Shaping a nanobody against a YbaY family lipoprotein

A proline sits near the end of a strand in this YbaY family lipoprotein, offering a small nonpolar surface just before an aspartate and a glutamate. That patch and its neighboring strands form the site for our binder, a 117-residue nanobody.

Target sequence: MRSFLAPLVMIPALMAAACTTSPEPSSDTTEVRVTATYRERIMLPPGHTLTVRIEDVSRADAPSRVLAETRQPLDGRAPPYAVTLSVPNDEIDSRFEYAARAEIRDAAGALRFTTDTRHSVLTRGASNSADIVMVGVR

Starting nanobody: DVQLVESGGGVVQPGGSLRLSCVASGYTVSTSSNGWYRQAPGKEREKVAHINTYGRTKYADSAKGRFTISRDESKNTVYLQMNSLRPEDTAAYYCRAFYLVANAMYWGQGTLVTVSS

This is the structural model for those sequences.
């Protein structure tokens, strides 16, 4: 009599859960977050476009090289404008200097707002974000 | 439209060589960060080689000394020359381009490499 029955029910299923997750492939890139604004209290007409770039600015005697760019229509949205750009890690060299820039052009392509100071990112102790106050042109 | 088309895969004996090609359309290869990746059955996709827009190359330890990535701008093509192939190199090989000014990443459909006797 009395034999078996440890109902010691193994809670088996547990162990399987640990093997399902892989790292995200996007670990090949670094994200740069840019917030661009202007101080003028104005609404821009339809057709204005925001362009944000991450540039290699290491050579003062040469044009900058674009590492990442995004363009978006503003469509009447008021600042601030937030964008995120992905930079391939293979393009980032710790010896180089990189900067974020923002500009707004109207429907005819005329520059209306631009970046007038350097906003370093990515290297040389700079963060992966920039808060840019653009200045008006005209 | 951006397209990446790989070719040059096949079956080869150990010690053999293959040259993979990745033909790009929609952008020039000099304006992208280009890489070759591979995925063997049951394994995670791994980077094998890359060439950046400055022309700098890097290789996985498993590929160093045997594989060479290169770019031919006149043909808008990225190559992977694979020498001294081993059974462990058996995988699907994928070309990847990150087009900097579009802030976008594109993959080819892959080409199969089998190293066996």
């Amino acid at each position: 009599m009395r034999s078996f029955l440890a109902p010691l029910v193994m809670i088996p299923a547990l162990m399987a859960a640990a093997c399902t997750t892989s790292p995200e492939p996007s670990s090949d890139t670094t994200e740069v977050r840019v917030t661009a604004t202007y101080r003028e209290r104005i609404m821009l007409p339809p057709g204005h476009t925001l362009t944000v770039r991450i540039e290699d600015v290491s050579r003062a005697d040469a044009p900058s090289r674009v590492l990442a760019e995004t363009r978006q229509p503003l469509d009447g949205r008021a600042p601030p404008y937030a964008v995120t750009l992905s930079v391939p890690n293979d393009e980032i060299d710790s010896r180089f200097e990189y900067a974020a820039r923002a500009e707004i052009r109207d429907a005819a392509g005329a520059l209306r707002f631009t970046t007038d100071t350097r906003h370093s990112v990515l290297t040389r102790g700079a963060s992966n974000s920039a808060d840019i106050v653009m200045v008006g042109v005209r | 439209d951006v397209q990446l088309v790989e070719s040059g895969g096949g079956v080869v004996q150990p010690g053999g060589s293959l040259r993979l090609s990745c033909v790009a359309s929609g952008y020039t290869v000099s304006t992208s960060s280009n890489g070759w990746y591979r995925q063997a059955p049951g394994k995670e996709r791994e980077k094998v080689a890359h060439i950046n827009t400055y022309g700098r190359t890097k290789y996985a330890d498993s590929a160093k000394g045997r594989f060479t990535i290169s770019r031919d701008e006149s043909k808008n093509t990225v190559y992977l020359q694979m020498n001294s192939l081993r059974p462990e190199d058996t995988a699907a090989y994928y070309c990847r381009a990150f087009y900097l000014v579009a802030n976008a990443m594109y993959w080819g459909q892959g080409t199969l490499v089998t190293v066996s006797s």

Every structure and binding outcome here comes from computation, with nothing measured. Residues are numbered sequentially along each chain, without an antibody numbering scheme.

At the start, the nanobody's CDR2 loop lies against the target's Asp90 and Glu91, while CDR3 covers the target's Pro88 and the strands around Leu67 and Ser86. Each mutant carries swaps in the nanobody and is compared with the baseline, the best design so far.

1. Do His50 to Asn, Val101 to Thr and Met105 to Trp together improve, impair or maintain binding? They likely improve it, and all three enter the baseline. In CDR2, Asn50 keeps histidine's hydrogen bond to the target's Asp90. In CDR3, Thr101 only grazes the target, as valine did, but Trp105 rests on the target's Asp28 and Thr29, where methionine had no lasting contact. The pose shifts: the binder's Lys58 gains a salt bridge to Asp90, and its Ser33 loses a hydrogen bond to the target's Glu91. No single swap can take the credit.

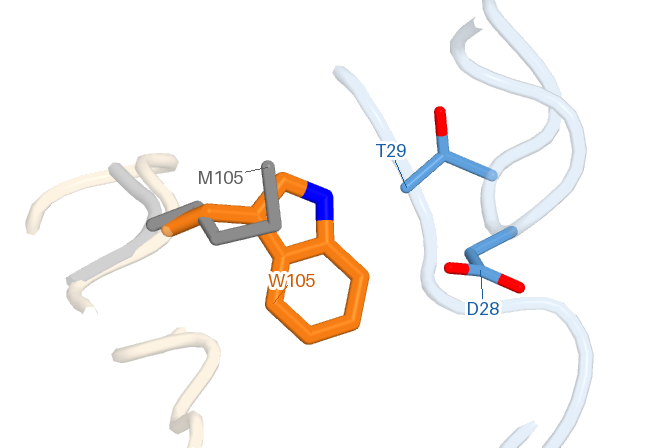
Met105 to Trp near the target's Asp28 and Thr29, with the old binder laid onto the new pose, the old side chain gray, the new one orange and target residues blue. Only one of the repeated predictions is pictured each time, with dashes for its possible hydrogen bonds; some don't hold up in repeat predictions, and the text doesn't count them.

2. Would Asn52 to Glu bind better or worse than the baseline? Far worse, by prediction. Asn52 in CDR2 hydrogen-bonds to the backbone of the target's Asp90 and lies against Asp90 and Glu91. The mutant finds no reliable pose, plausibly because glutamate cannot donate that bond and brings negative charge to an acidic patch.

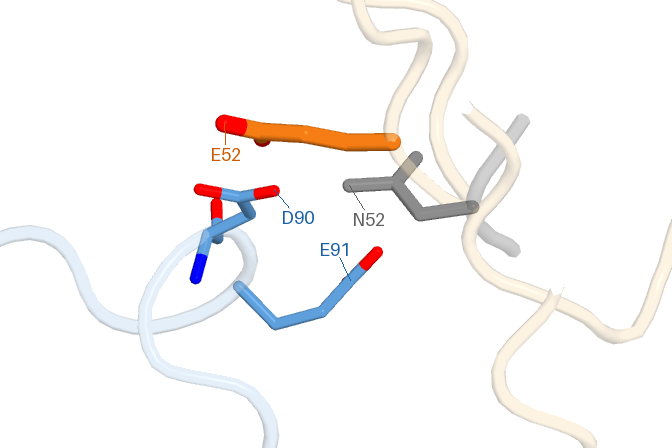
Asn52 to Glu beside the target's Asp90 and Glu91.

3. Is Phe98 to Trp likely to gain or lose affinity? Neither: predicted affinity holds, and Phe98 stays. This CDR3 ring covers the target's Ser86 and Pro88, and tryptophan also reaches Thr29. As the pose shifts, though, some contacts elsewhere appear and others vanish, including the binder's Lys58 salt bridge. The gains and losses may simply cancel.

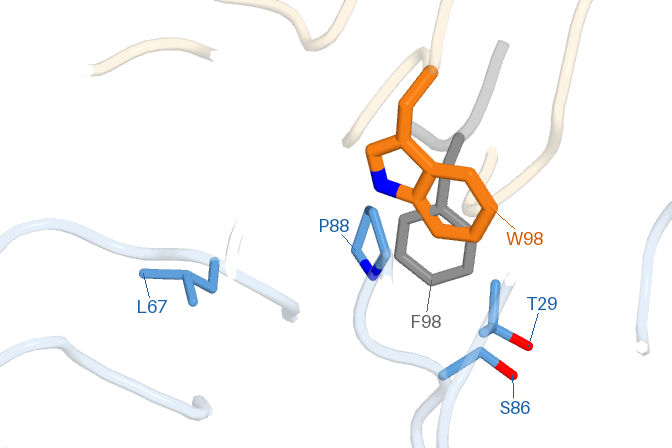
Phe98 to Trp with the target's Thr29, Ser86 and Pro88.

4. Will the target be bound less tightly after Leu100 to Phe? No, more tightly in the model, so Phe100 joins the baseline. Leucine at this CDR3 position touches the target's Leu67 and Pro88 and makes a backbone-to-backbone hydrogen bond with Glu69. Phenylalanine keeps all of that and extends to Glu91, while the binder's Trp105 now meets Pro88. The broader ring probably fills this partly nonpolar surface better.

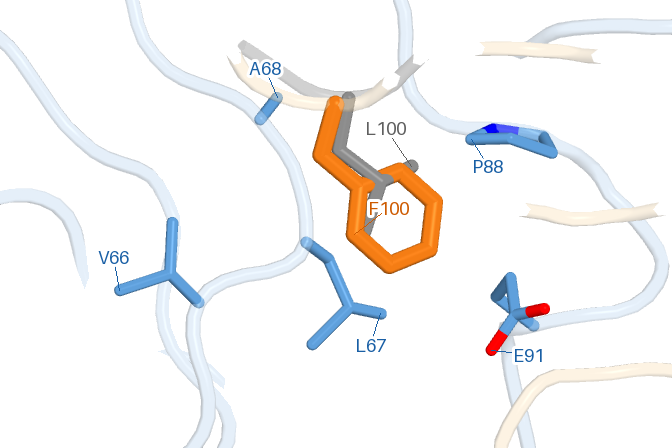
Leu100 to Phe among the target's Leu67, Pro88 and Glu91.

5. Would combining Ser33 to His, Asn103 to Trp and Trp105 to Tyr be a step backward? Yes, predicted binding worsens sharply. In the baseline, Ser33 in CDR1 sits against the target's Pro88 and Glu91, Asn103 in CDR3 hydrogen-bonds to the target's Ser86 backbone, and Trp105 covers its Asp28, Thr29 and Pro88. The mutant has no dependable pose. Crowding at 33 or 103 is possible, but the effects cannot be separated.

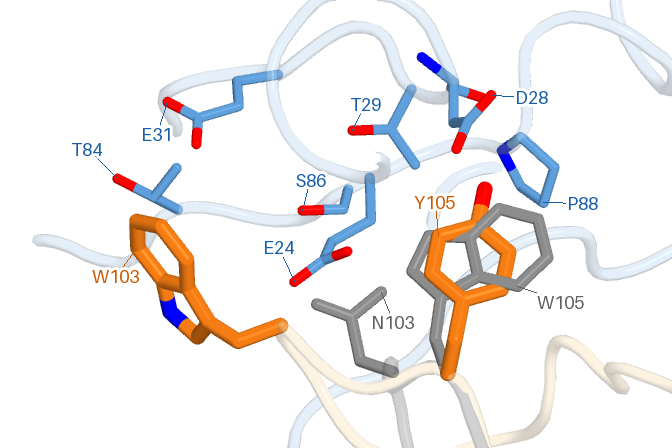
Asn103 to Trp and Trp105 to Tyr, laid onto the earlier design's pose, near the target's Asp28, Thr29, Ser86 and Pro88.

6. Does Asn50 to Val improve, impair or maintain binding? It likely maintains it, and the baseline keeps Asn50. Valine still touches the target's Asp90 but cannot make asparagine's hydrogen bond. That bond appears dispensable, perhaps because other binder residues also engage Asp90.

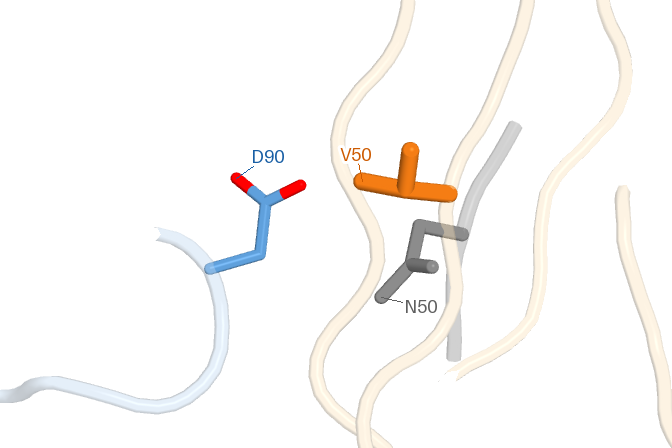
Asn50 to Val next to the target's Asp90.

7. Would a mutant with Asn50 to His, Phe100 to Leu and Thr101 to Gly bind better or worse? The prediction is worse. His50 preserves the bond to the target's Asp90, and Gly101 gives up only a faint touch on Glu69. Leu100 now lies on the target's Val66, Ala68 and Glu69, without phenylalanine's contacts to Leu67, Pro88 and Glu91 or its backbone bond. Losing the ring fits mutant 4, although a flexible glycine might also loosen the loop.

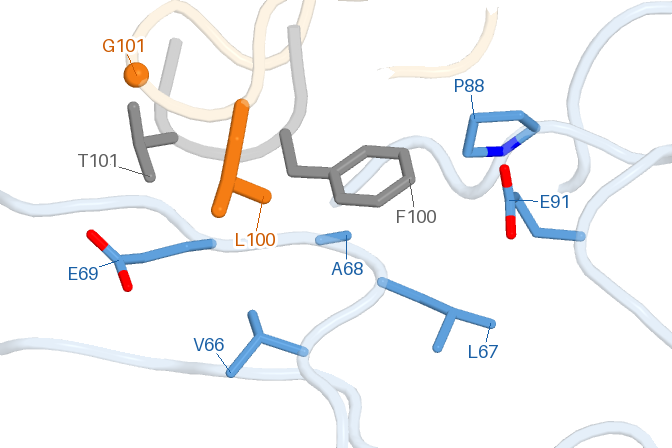
Phe100 to Leu and Thr101 to Gly with the target's Val66 through Glu69, Pro88 and Glu91.

8. Is Asn103 to Met likely to gain or lose affinity? It is predicted to lose a great deal. Asparagine touches the target's Leu85 and hydrogen-bonds to the Ser86 backbone. Methionine spreads across Ala68, Glu69, Thr70 and Leu85 but loses that bond, and the binder's Ser33 and Phe100 come away from the target's Glu91. Wider contact apparently cannot replace a well-placed polar anchor.

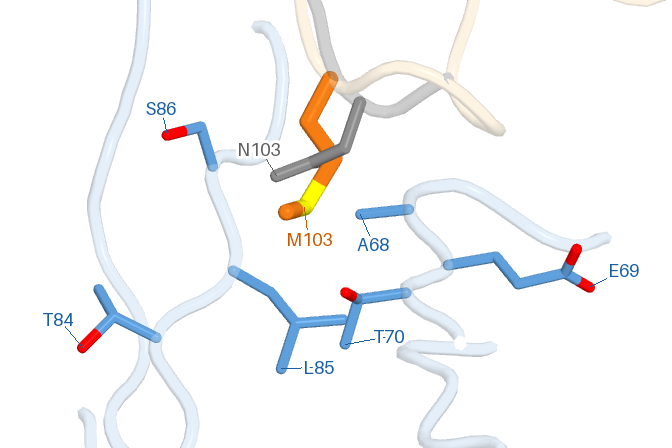
Asn103 to Met between the target's Ala68 through Thr70 and Thr84 through Ser86.

9. Will the target be bound less tightly after Tyr54 to Thr? Yes, less tightly, as modelled. This CDR2 tyrosine hydrogen-bonds to the target's Asp56 and leans on Arg65 and Phe96. Threonine retains only Arg65. It has a hydroxyl too, but presumably lacks the reach that the ring provides.

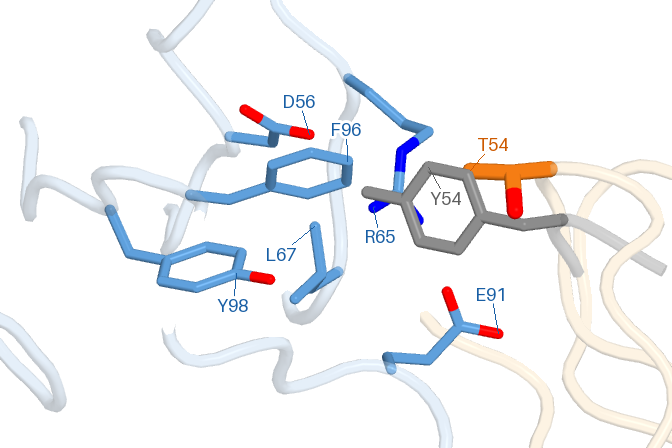
Tyr54 to Thr with the target's Asp56, Arg65 and Phe96.

10. Would Thr53 to Arg be a step backward? Yes, a large one in predicted binding. Thr53 in CDR2 hydrogen-bonds to the target's Glu91 through both side chain and backbone. Arginine keeps the backbone bond, forms a salt bridge with Glu91 and reaches the target's Val66 and Leu67. Yet the binder's Ser33, Asn52 and Phe98 lose their packing against Pro88, Glu91 and Ser86, respectively. The long side chain seems to unseat its neighbors despite the attractive charge.

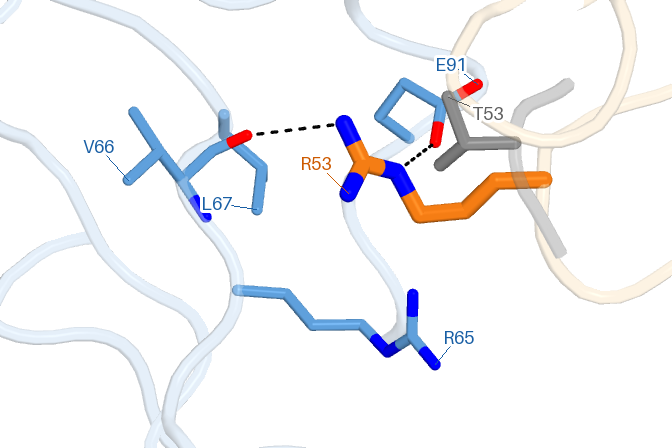
Thr53 to Arg among the target's Arg65, Val66, Leu67 and Glu91.

11. Does Phe98 to Leu improve, impair or maintain binding? It likely impairs it severely. Phenylalanine covers the target's Ser86 and Pro88, whereas the leucine mutant yields no trustworthy pose. Since tryptophan is tolerated, the position seems to need an aromatic face, which often stacks well against proline.

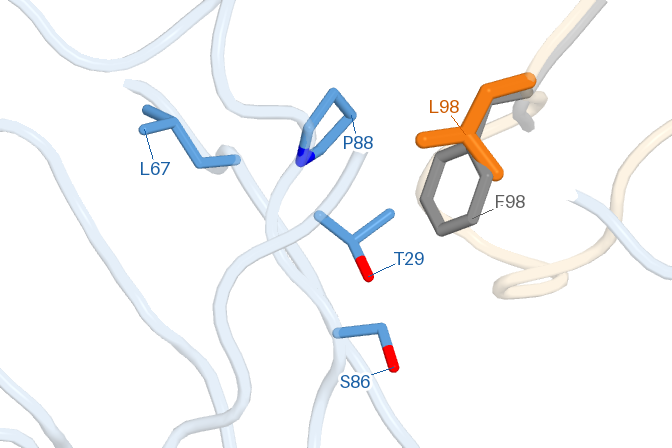
Phe98 to Leu near the target's Ser86 and Pro88.

12. Would Ser33 to Ala bind better or worse than the baseline? Better, by prediction, and Ala33 is carried forward. Serine touches the target's Pro88 and Glu91, but its hydrogen bond disappeared in mutant 1. Alanine touches just Pro88, while the binder's Thr53 picks up the target's Arg65. The contacts do not clearly explain the gain, though shedding an unpaired hydroxyl beside proline could help.

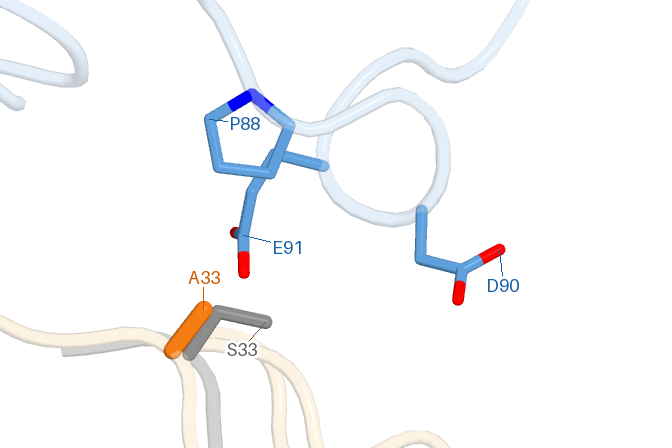
Ser33 to Ala beside the target's Pro88, Asp90 and Glu91.

13. Are Ala33 to Leu, Thr53 to Val and Asn103 to Trp together likely to gain or lose affinity? A heavy loss is expected, and no convincing pose emerges. Leucine adds bulk by the target's Pro88, valine removes a hydroxyl near its Arg65 and Glu91, and tryptophan replaces the amide that bonds to its Ser86 backbone. Mutant 8 makes position 103 a suspect, but any of the swaps could contribute.

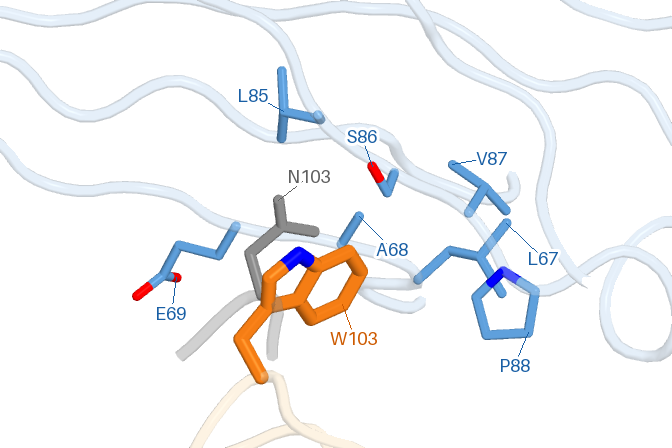
Asn103 to Trp with the target's Leu67 through Glu69 and Leu85 through Pro88.

14. Will the target be bound less tightly after Ala33 to Leu, Phe98 to Leu and Ala102 to Phe? Yes, much less tightly in the prediction, which settles on no clear pose. In the baseline, Ala33 and Phe98 both meet the target's Pro88, and Ala102 in CDR3 only brushes its Glu69. Leu98 fares very badly alone in mutant 11, so this says little about the other swaps.

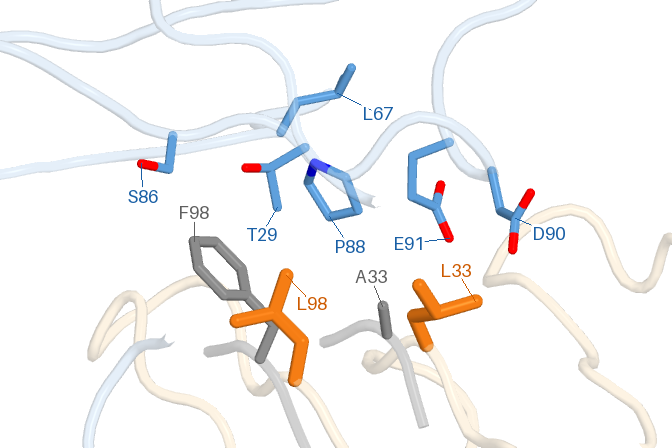
Ala33 to Leu and Phe98 to Leu around the target's Ser86, Pro88 and Glu91.

15. Would Thr101 to Tyr be a step backward? No, it is a predicted step forward, and Tyr101 is kept. Threonine hardly reaches the target's Glu69, while tyrosine lies against both Val66 and Glu69. The binder's Tyr37 loses a hydrogen bond to the target's Asp28, and its Phe100 leaves Pro88, but the newly covered strand surface probably outweighs those losses.

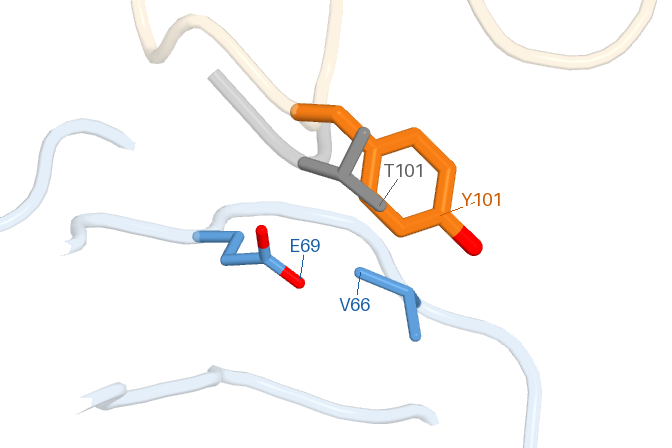
Thr101 to Tyr by the target's Val66 and Glu69.

Mutant 15 is the best design overall, with a confidently modelled interface and much better predicted binding than the start. It carries Ala33, Asn50, Phe100, Tyr101 and Trp105.

Final nanobody: DVQLVESGGGVVQPGGSLRLSCVASGYTVSTSANGWYRQAPGKEREKVANINTYGRTKYADSAKGRFTISRDESKNTVYLQMNSLRPEDTAAYYCRAFYFYANAWYWGQGTLVTVSS

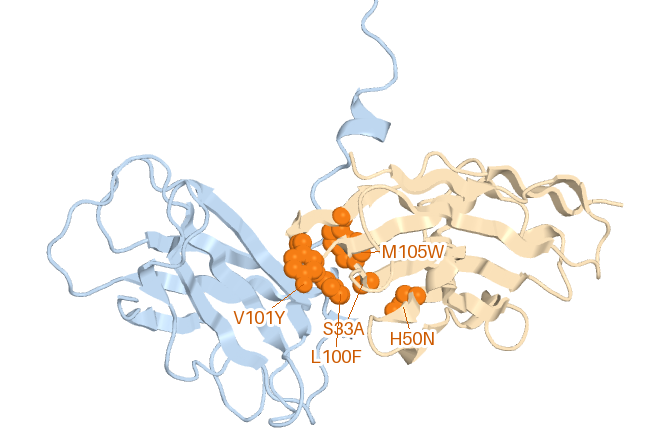
The final complex, with the target pale blue, the binder pale orange and side chains that differ from the start as orange spheres.

So what does this target want? In CDR3, the predictions favor aromatic rings: Phe or Trp at 98 over the target's Ser86 and Pro88, and Phe100 and Tyr101 along its Val66 to Glu69 strand. They also favor Asn103 for its bond to the target's Ser86 backbone. Trp105 comes with a successful group of swaps, but its own contribution is untested.

Near the target's Asp90 and Glu91, the predictions favor compact binder residues: Ala33, Asn52 and Thr53, with either Asn or Val at 50. Tyr54 supplies the reach to the target's Asp56 and Phe96. The binder's Lys47, Arg56, Lys58 and Arg96 pair with target aspartates, though none is swapped here.

The predictions argue against an acid at binder position 52, arginine at 53, a short side chain at 54, leucine at 98 and methionine at 103. Bulk at 33 also looks risky, although it is tried only alongside other swaps.